# A minibinder against a Roadblock/LAMTOR2 domain protein: reading the interface one side chain at a time

## The surface being covered

The binder covers a mixed patch of its target, a Roadblock/LAMTOR2 domain-containing protein from Stenotrophomonas. One part is helical and rich in greasy side chains. The other is a β-strand whose backbone can pair with a strand from a partner. The binder is a 63-residue minibinder that meets the helical part mostly with its own helices and the strand with a strand near its C-terminus.

Target sequence: MGTPSSNVDSAALETELDQVINRSVGISMLLVSTADGRAIAHRSLNKLDPRRLSAMSNSFLTLGETLSRELGLSTADYVTMSTSQGSMVLVRVAADRPYTLAALGHADTSLAILLYAARDAAARIKQLL

Starting design: SSISFAELLERLAEAAEGASPAERARFRRLQRQLREVMRRIFEAAFPGNPDGFEDFRVYLYVN

Co-folded model of the target and the binder:
């Protein structure tokens, strides 16, 4: 029964990402990737390099996990990143295999609102993974 | 609870204090890798705004 991971329906994922962006205030980008850094679905209101962002985000999570083990720290459930230009959150999505959801927010969107929306989106897309 | 990226780097520096020269070198390489990946994430997510990296704040939320 070990069916390959190619069963993920990227079109269905991207339809759900569209719906999340349309009903959420201030999300400008959603990106779903495998934990090894491959982009599988995205929607963005602005120009985005989804392959580069997926690779770098998951490299950060992997390096962070390695250092957490070295320092005796727990593994992060979420990561937030913020500047004066906006924010991004990374949320782990535990399905048949590990995935990552990245959400980018506009400068006017509070981090708390972005994180809440991202966690909700992660729960919705988990059903499709 | 959360830990900032800056605090993570401080804890790496503290771990290196009592470490062998080989372990110190390994910790410095990991610090460089983390900083570089973080910069590349910033560039990918917030393109065209190099001054914004000075204000780039990263927090890891642990259970």
């Amino acid at each position: 029964m070990g069916t390959p991971s190619s069963n993920v329906d990227s079109a269905a994922l991207e339809t759900e990402l569209d719906q999340v962006i349309n009903r959420s205030v201030g999300i400008s980008m959603l990106l779903v990737s495998t934990a090894d850094g491959r982009a599988i679905a995205h929607r963005s209101l602005n120009k985005l390099d989804p392959r580069r962002l997926s690779a770098m985000s998951n490299s950060f999570l992997t390096l962070g996990e390695t250092l957490s083990r070295e320092l005796g720290l727990s593994t992060a459930d979420y990561v937030t990143m913020s500047t004066s230009q906006g924010s991004m959150v990374l949320v782990r999505v535990a399905a048949d295999r590990p995935y990552t959801l990245a959400a980018l927010g506009h400068a006017d969107t509070s981090l708390a609102i972005l994180l809440y929306a991202a966690r909700d989106a992660a729960a919705r897309i988990k059903q499709l993974l | 609870s959360s830990i900032s990226f800056a605090e993570l780097l401080e804890r790496l520096a503290e771990a290196a204090e009592g470490a062998s020269p080989a372990e110190r070198a390994r910790f410095r390489r990991l610090q460089r890798q983390l900083r570089e990946v973080m910069r590349r994430i910033f560039e990918a997510a917030f393109p065209g705004n190099p001054d914004g990296f000075e204000d780039f704040r990263v927090y890891l939320y642990v259970n």

On the target's helical part, L53, M56, F60, L63, L67 and L71 supply most of the nonpolar surface, with R52 and E70 as charged neighbors. The target strand runs through D77, Y78, V79, T80, M81, S82 and T83, and G86, S87 and L104 lie close to its far end.

In the starting design, the binder's long second helix lies over the helical patch. L30, L34, V37 and I41 pack there, while R26 forms a salt bridge with the target's E70. The binder's R57, Y59 and Y61 pair through their backbones with the target strand, and F46, in the loop after the long helix, packs among T83, Q85, G86, S87 and L104.

The structures and the changes in binding described here all come from computation; none has been measured. Each trial alters the best design so far, and a mutation is kept only if the altered design is predicted to bind better.

## The end of the binder's strand

Trial 1 is L60->R, in the binder's C-terminal strand. It is predicted to be strongly harmful, so the starting design remains the best design so far. L60 packs on the target's A76. The arginine loses that contact and only grazes Y78 and V79, and the neighboring V62 also loses its packing on A76. A likely reason is that a long, charged side chain is a poor replacement for leucine beside a small nonpolar residue.

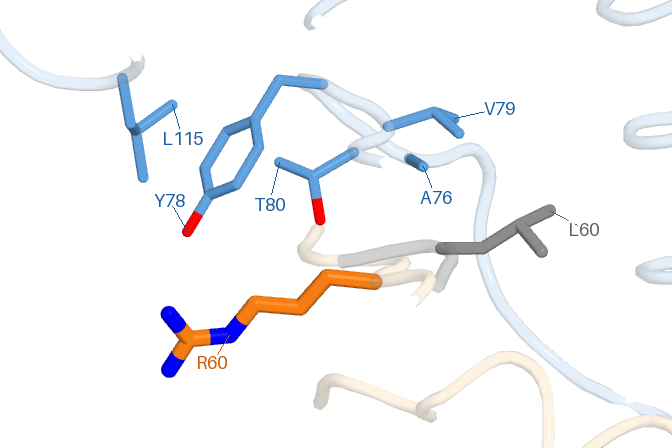
Close-up of L60->R near the target's A76, Y78 and V79, with the old side chain in gray, the new one in orange and the target's residues in blue. Dashes in these pictures mark polar contacts in a single prediction; the description keeps to bonds found in a majority of the models.

Trial 2 is N63->H, at the binder's last residue. It is predicted to be harmless but no improvement, and it is not carried forward. N63 sits loosely near the target's S74 and D77. The histidine forms a hydrogen bond to D77 and packs on it, and far away the binder's F27 picks up packing on E70. These added contacts bring no predicted gain, perhaps because the chain end is mobile and exposed to water.

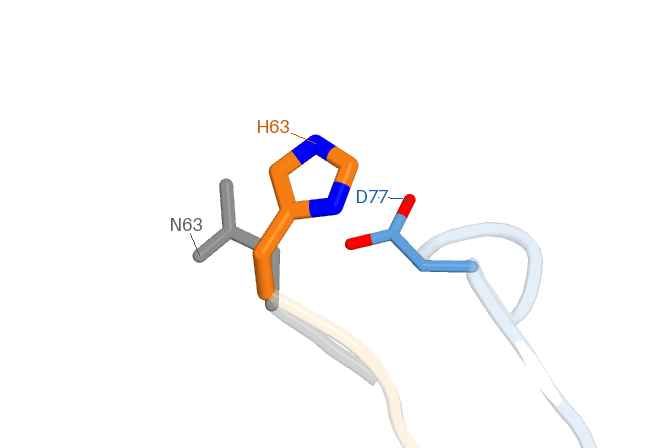
Close-up of N63->H and the target's D77.

## The loop after the long helix, and the helix's last turn

Trial 3 is F46->L, in the loop that follows the long helix. The result is a far poorer predicted binder, and the best design so far is still the starting one. F46 packs on the target's T83, Q85, G86, S87 and L104. Leucine keeps G86, S87 and L104 but gives up T83 and Q85, and the binder's N49 also loses its packing on Q85. New packing by F27 on E70 and by A45 on L53 does not make up for this. The plainest inference is size: leucine is smaller than phenylalanine and leaves part of this site uncovered.

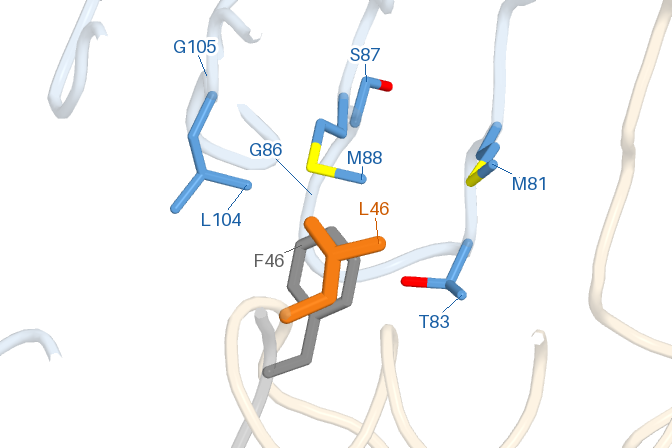
Close-up of F46->L with the target's T83, G86, S87 and L104 among the residues drawn.

Trial 4 is A44->L, near the end of the long helix. It is predicted to be helpful, and the design carrying L44 becomes the best design so far. A44 already packs on the target's R52 and L53. Leucine keeps both and adds M56. The larger nonpolar side chain probably covers more of a nonpolar surface that alanine is too short to reach.

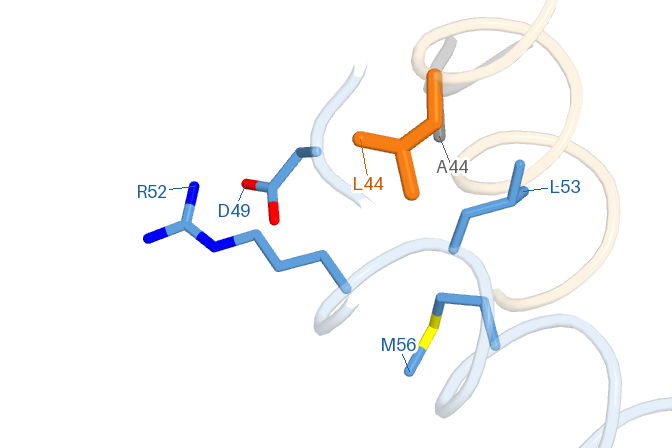
Close-up of A44->L beside the target's R52, L53 and M56.

## The paired strands and the helix above them

Trial 5 is Y61->F, in the binder's strand. It makes no real difference to predicted binding, and Y61 stays. Before and after, residue 61 pairs through its backbone with the target's D77 and Y78 and packs on Y78 and T80. The mutation removes only the tyrosine's hydroxyl, which has no listed partner on the target, so the aromatic ring seems to be enough here.

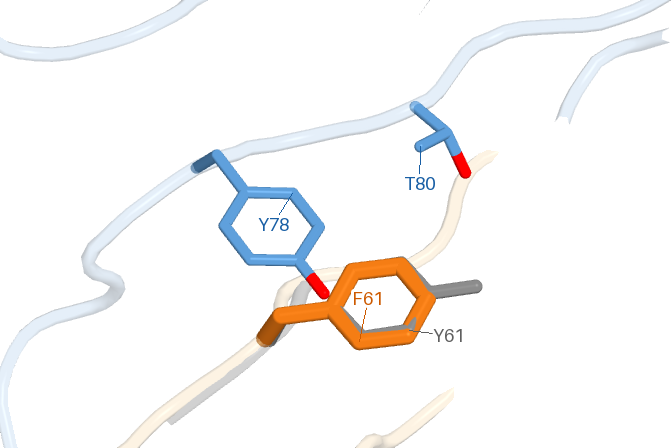
Close-up of Y61->F near the target's Y78 and T80.

Trial 6 is Y59->W, two residues earlier in the same strand. This too is predicted to be harmless, without a gain, and Y59 is retained. The contact is a backbone-to-backbone hydrogen bond with the target's T80, and it is the same with either residue. Since the side chain makes no steady contact of its own with the target, exchanging one large aromatic for another would be expected to matter little.

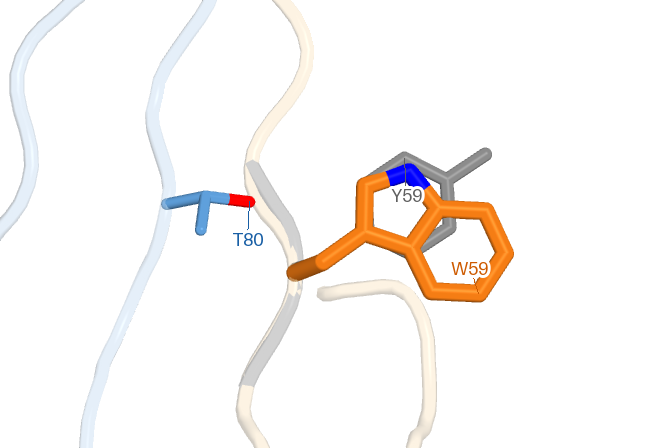
Close-up of Y59->W and the target's T80.

Trial 7 is R40->H, on the long helix. Predicted binding is about the same, so R40 remains. Arginine packs on the target's M56, and histidine does as well. The contact survives the change in size and charge, which fits the flat outcome.

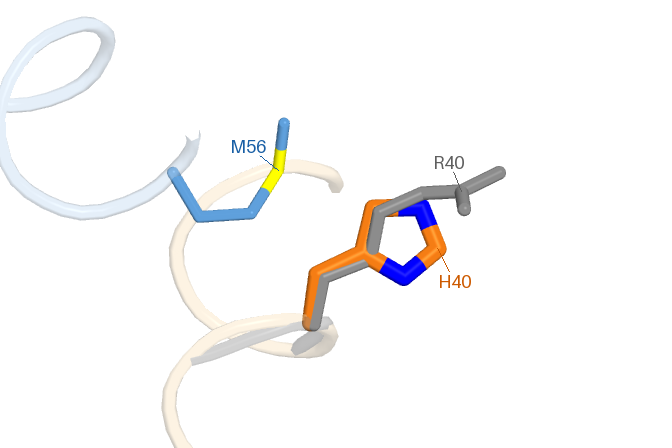
Close-up of R40->H and the target's M56.

Trial 8 is L60->F, back at the strand position of trial 1. It gives a better predicted binder, and F60 joins L44 in the best design so far. L60 packs on the target's A76 alone. The binder's new F60 keeps A76 and adds V79 and the target's own F60. Nearby contacts shift too: V37 gains M56 and F56 gains S82, while F5 loses its packing on the target's F60. The larger, uncharged aromatic side chain probably reaches more of the nonpolar surface between the target's helical part and its strand. Together with trial 1, this suggests that the position favors nonpolar bulk over charge.

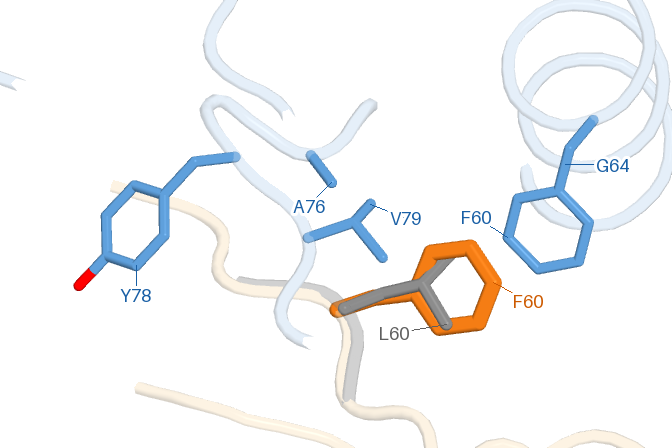
Close-up of L60->F with the target's F60, A76 and V79 among the residues drawn.

## The loop and the start of the strand

Trial 9 is N49->D, in the loop beyond the long helix. It is predicted to be neither better nor worse, and N49 is kept. The asparagine packs on the target's Q85. Aspartate keeps that packing and adds a hydrogen bond to T83, while the binder's L8 gains packing on L71. The contacts alone do not explain why the extra hydrogen bond brings no gain; one possibility is that the new charge pays a cost in giving up water.

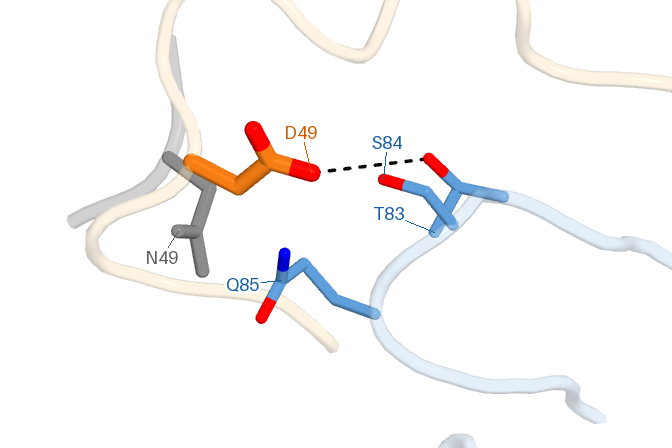
Close-up of N49->D near the target's T83 and Q85.

Trial 10 is R57->N, where the binder's strand begins to pair with the target. Predicted binding hardly moves, and R57 stays in place. Its contact is a backbone-to-backbone hydrogen bond with the target's S82, and asparagine preserves it. Losing the long, charged side chain appears to cost little, since that side chain has no steady contact with the target.

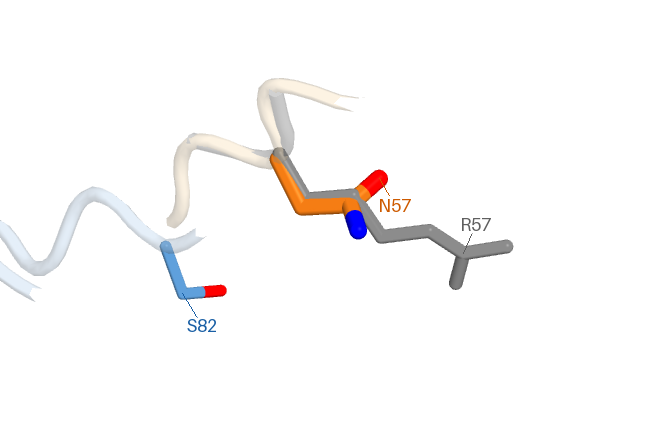
Close-up of R57->N and the target's S82.

## The binder's helices over the helical patch

Trial 11 is F42->I, on the long helix near its end. It is predicted to be harmful, and F42 is retained. Phenylalanine packs on the target's T83, whereas isoleucine has no steady contact with the target. The surroundings rearrange: F56 moves onto T83 and leaves M81 and S82, and N49 loses Q85. V37 gains L63 and I41 gains M88, but this is not enough. Isoleucine is smaller and lacks the flat ring, so it probably fills the space less well.

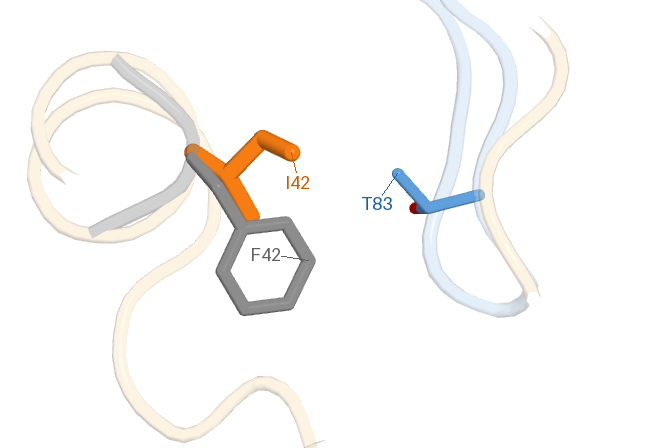
Close-up of F42->I and the target's T83.

Trial 12 is L34->F, in the middle of the long helix. This is a poorer predicted binder, and the best design so far keeps L34. Leucine packs on the target's F60, L63 and L67. Phenylalanine holds all three and adds G64, yet its neighbors suffer: L30 loses L63, V37 loses M56 while gaining L63, and I41 loses S57. The larger ring may be too bulky for a closely packed spot, so its own added contact comes at the expense of others.

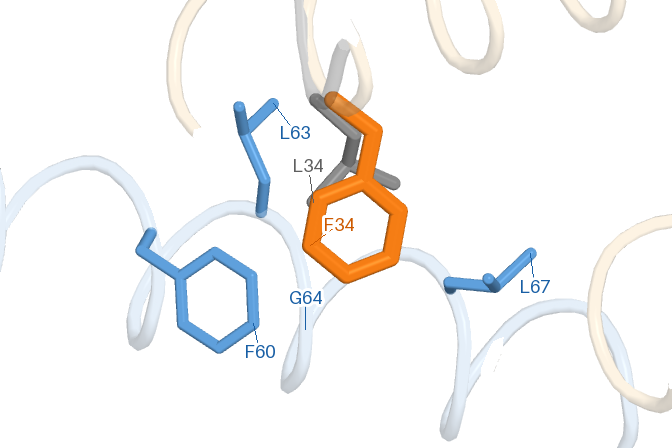
Close-up of L34->F with the target's F60, L63, G64 and L67.

Trial 13 is R11->L, on the binder's first helix. It is predicted to change almost nothing, and R11 remains. Both side chains pack on the target's L71. The charge of arginine has no listed partner here, which may be why removing it neither helps nor hurts.

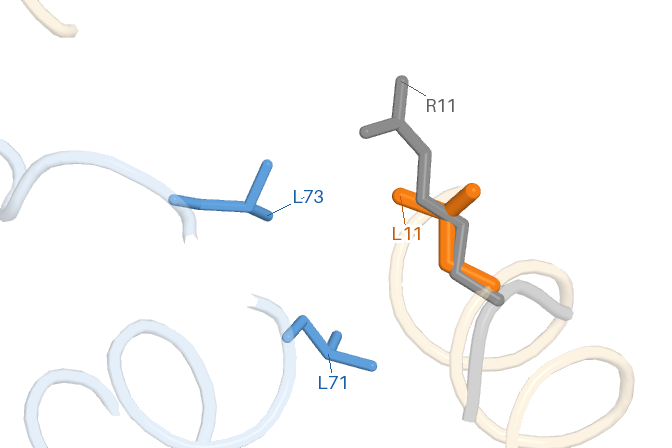
Close-up of R11->L near the target's L71 and L73.

Trial 14 is F27->N, near the start of the long helix. The mutation is predicted to be harmful and is not kept. F27 packs on the target's E70, while asparagine makes no steady contact. Other packing goes with it: L8 loses L67, and L30 loses L63 and T66, against a single gain by L12 on L71. A small polar side chain probably cannot replace the nonpolar bulk of phenylalanine at this end of the interface.

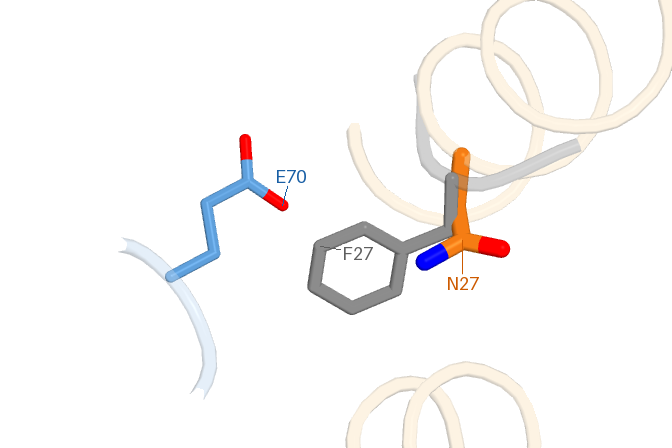
Close-up of F27->N and the target's E70.

Trial 15 is R40->L, a second change at the position of trial 7. Once more the prediction is about even, and R40 stays. Leucine packs on the target's M56, just as arginine and histidine do. Neither the positive charge nor the exact shape seems to matter much here.

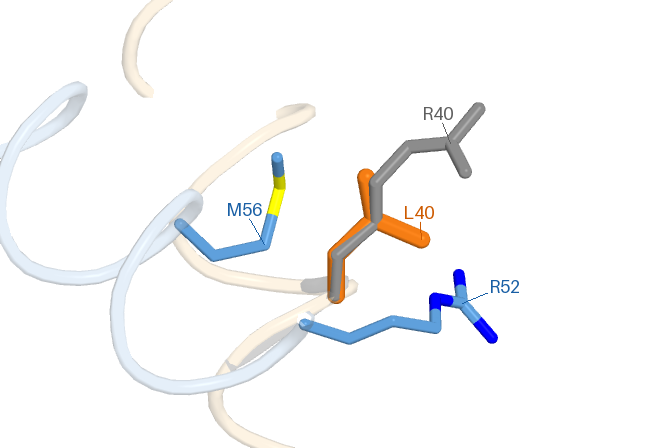
Close-up of R40->L near the target's R52 and M56.

Trial 16 is M38->Q, also on the long helix. It is predicted to be helpful, and Q38 enters the best design so far. This is less intuitive, because methionine packs on the target's F60 and glutamine scarcely meets it. Elsewhere, the binder's F5 gains packing on that same F60 and L8 gains L71. These shifts may contribute, but the contacts do not clearly explain the gain.

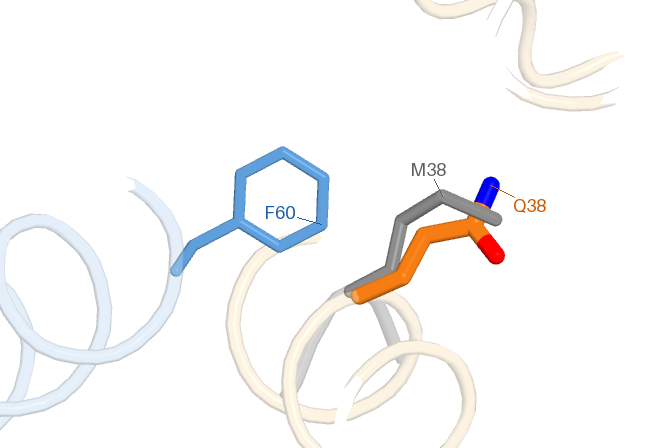
Close-up of M38->Q and the target's F60.

## The overall best design

The overall best design is the one from trial 16. It carries A44->L, L60->F and M38->Q, and is predicted to bind far better than the starting design, with a confidently modelled interface.

Final design: SSISFAELLERLAEAAEGASPAERARFRRLQRQLREVQRRIFELAFPGNPDGFEDFRVYFYVN

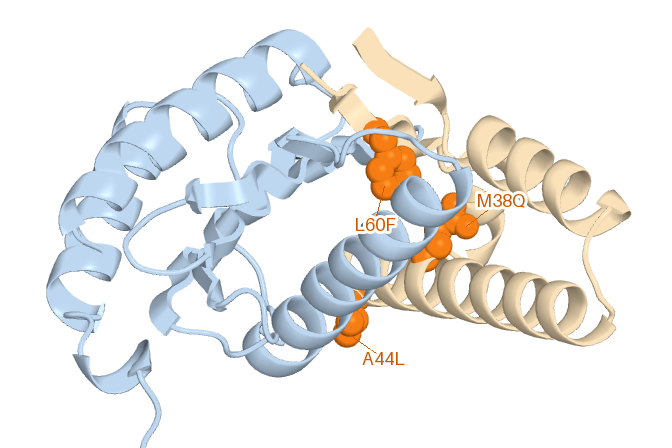
The whole final complex, with the target in pale blue, the binder in pale orange and the side chains that differ from the start as orange spheres.

## What this target wants from a binder

The predictions favor a nonpolar helix face over the target's L53, M56, F60, L63 and L67, with side chains sized to each place. Position 44 favors leucine over alanine. Position 34 favors leucine over the bulkier phenylalanine. Position 27 favors phenylalanine over asparagine, and position 42 favors phenylalanine over isoleucine.

Around the target strand, large aromatics are favored at two sites. F46 covers the surface around T83, G86, S87 and L104, where leucine is predicted to fall well short. At position 60, phenylalanine is favored over leucine, and arginine is the choice to avoid.

Positions 57, 59 and 61 pair through their backbones, and the side-chain changes tried there are predicted to matter little. Positions 11, 40, 49 and 63 also tolerate the substitutions tested, so they offer room to adjust other properties. Position 38 favors glutamine over methionine, though the reason remains open.

Two cautions follow. An added contact is not a predicted gain in itself, as N63->H, N49->D and L34->F show. And a side chain should be judged with its neighbors, because several harmful mutations also disturb packing elsewhere.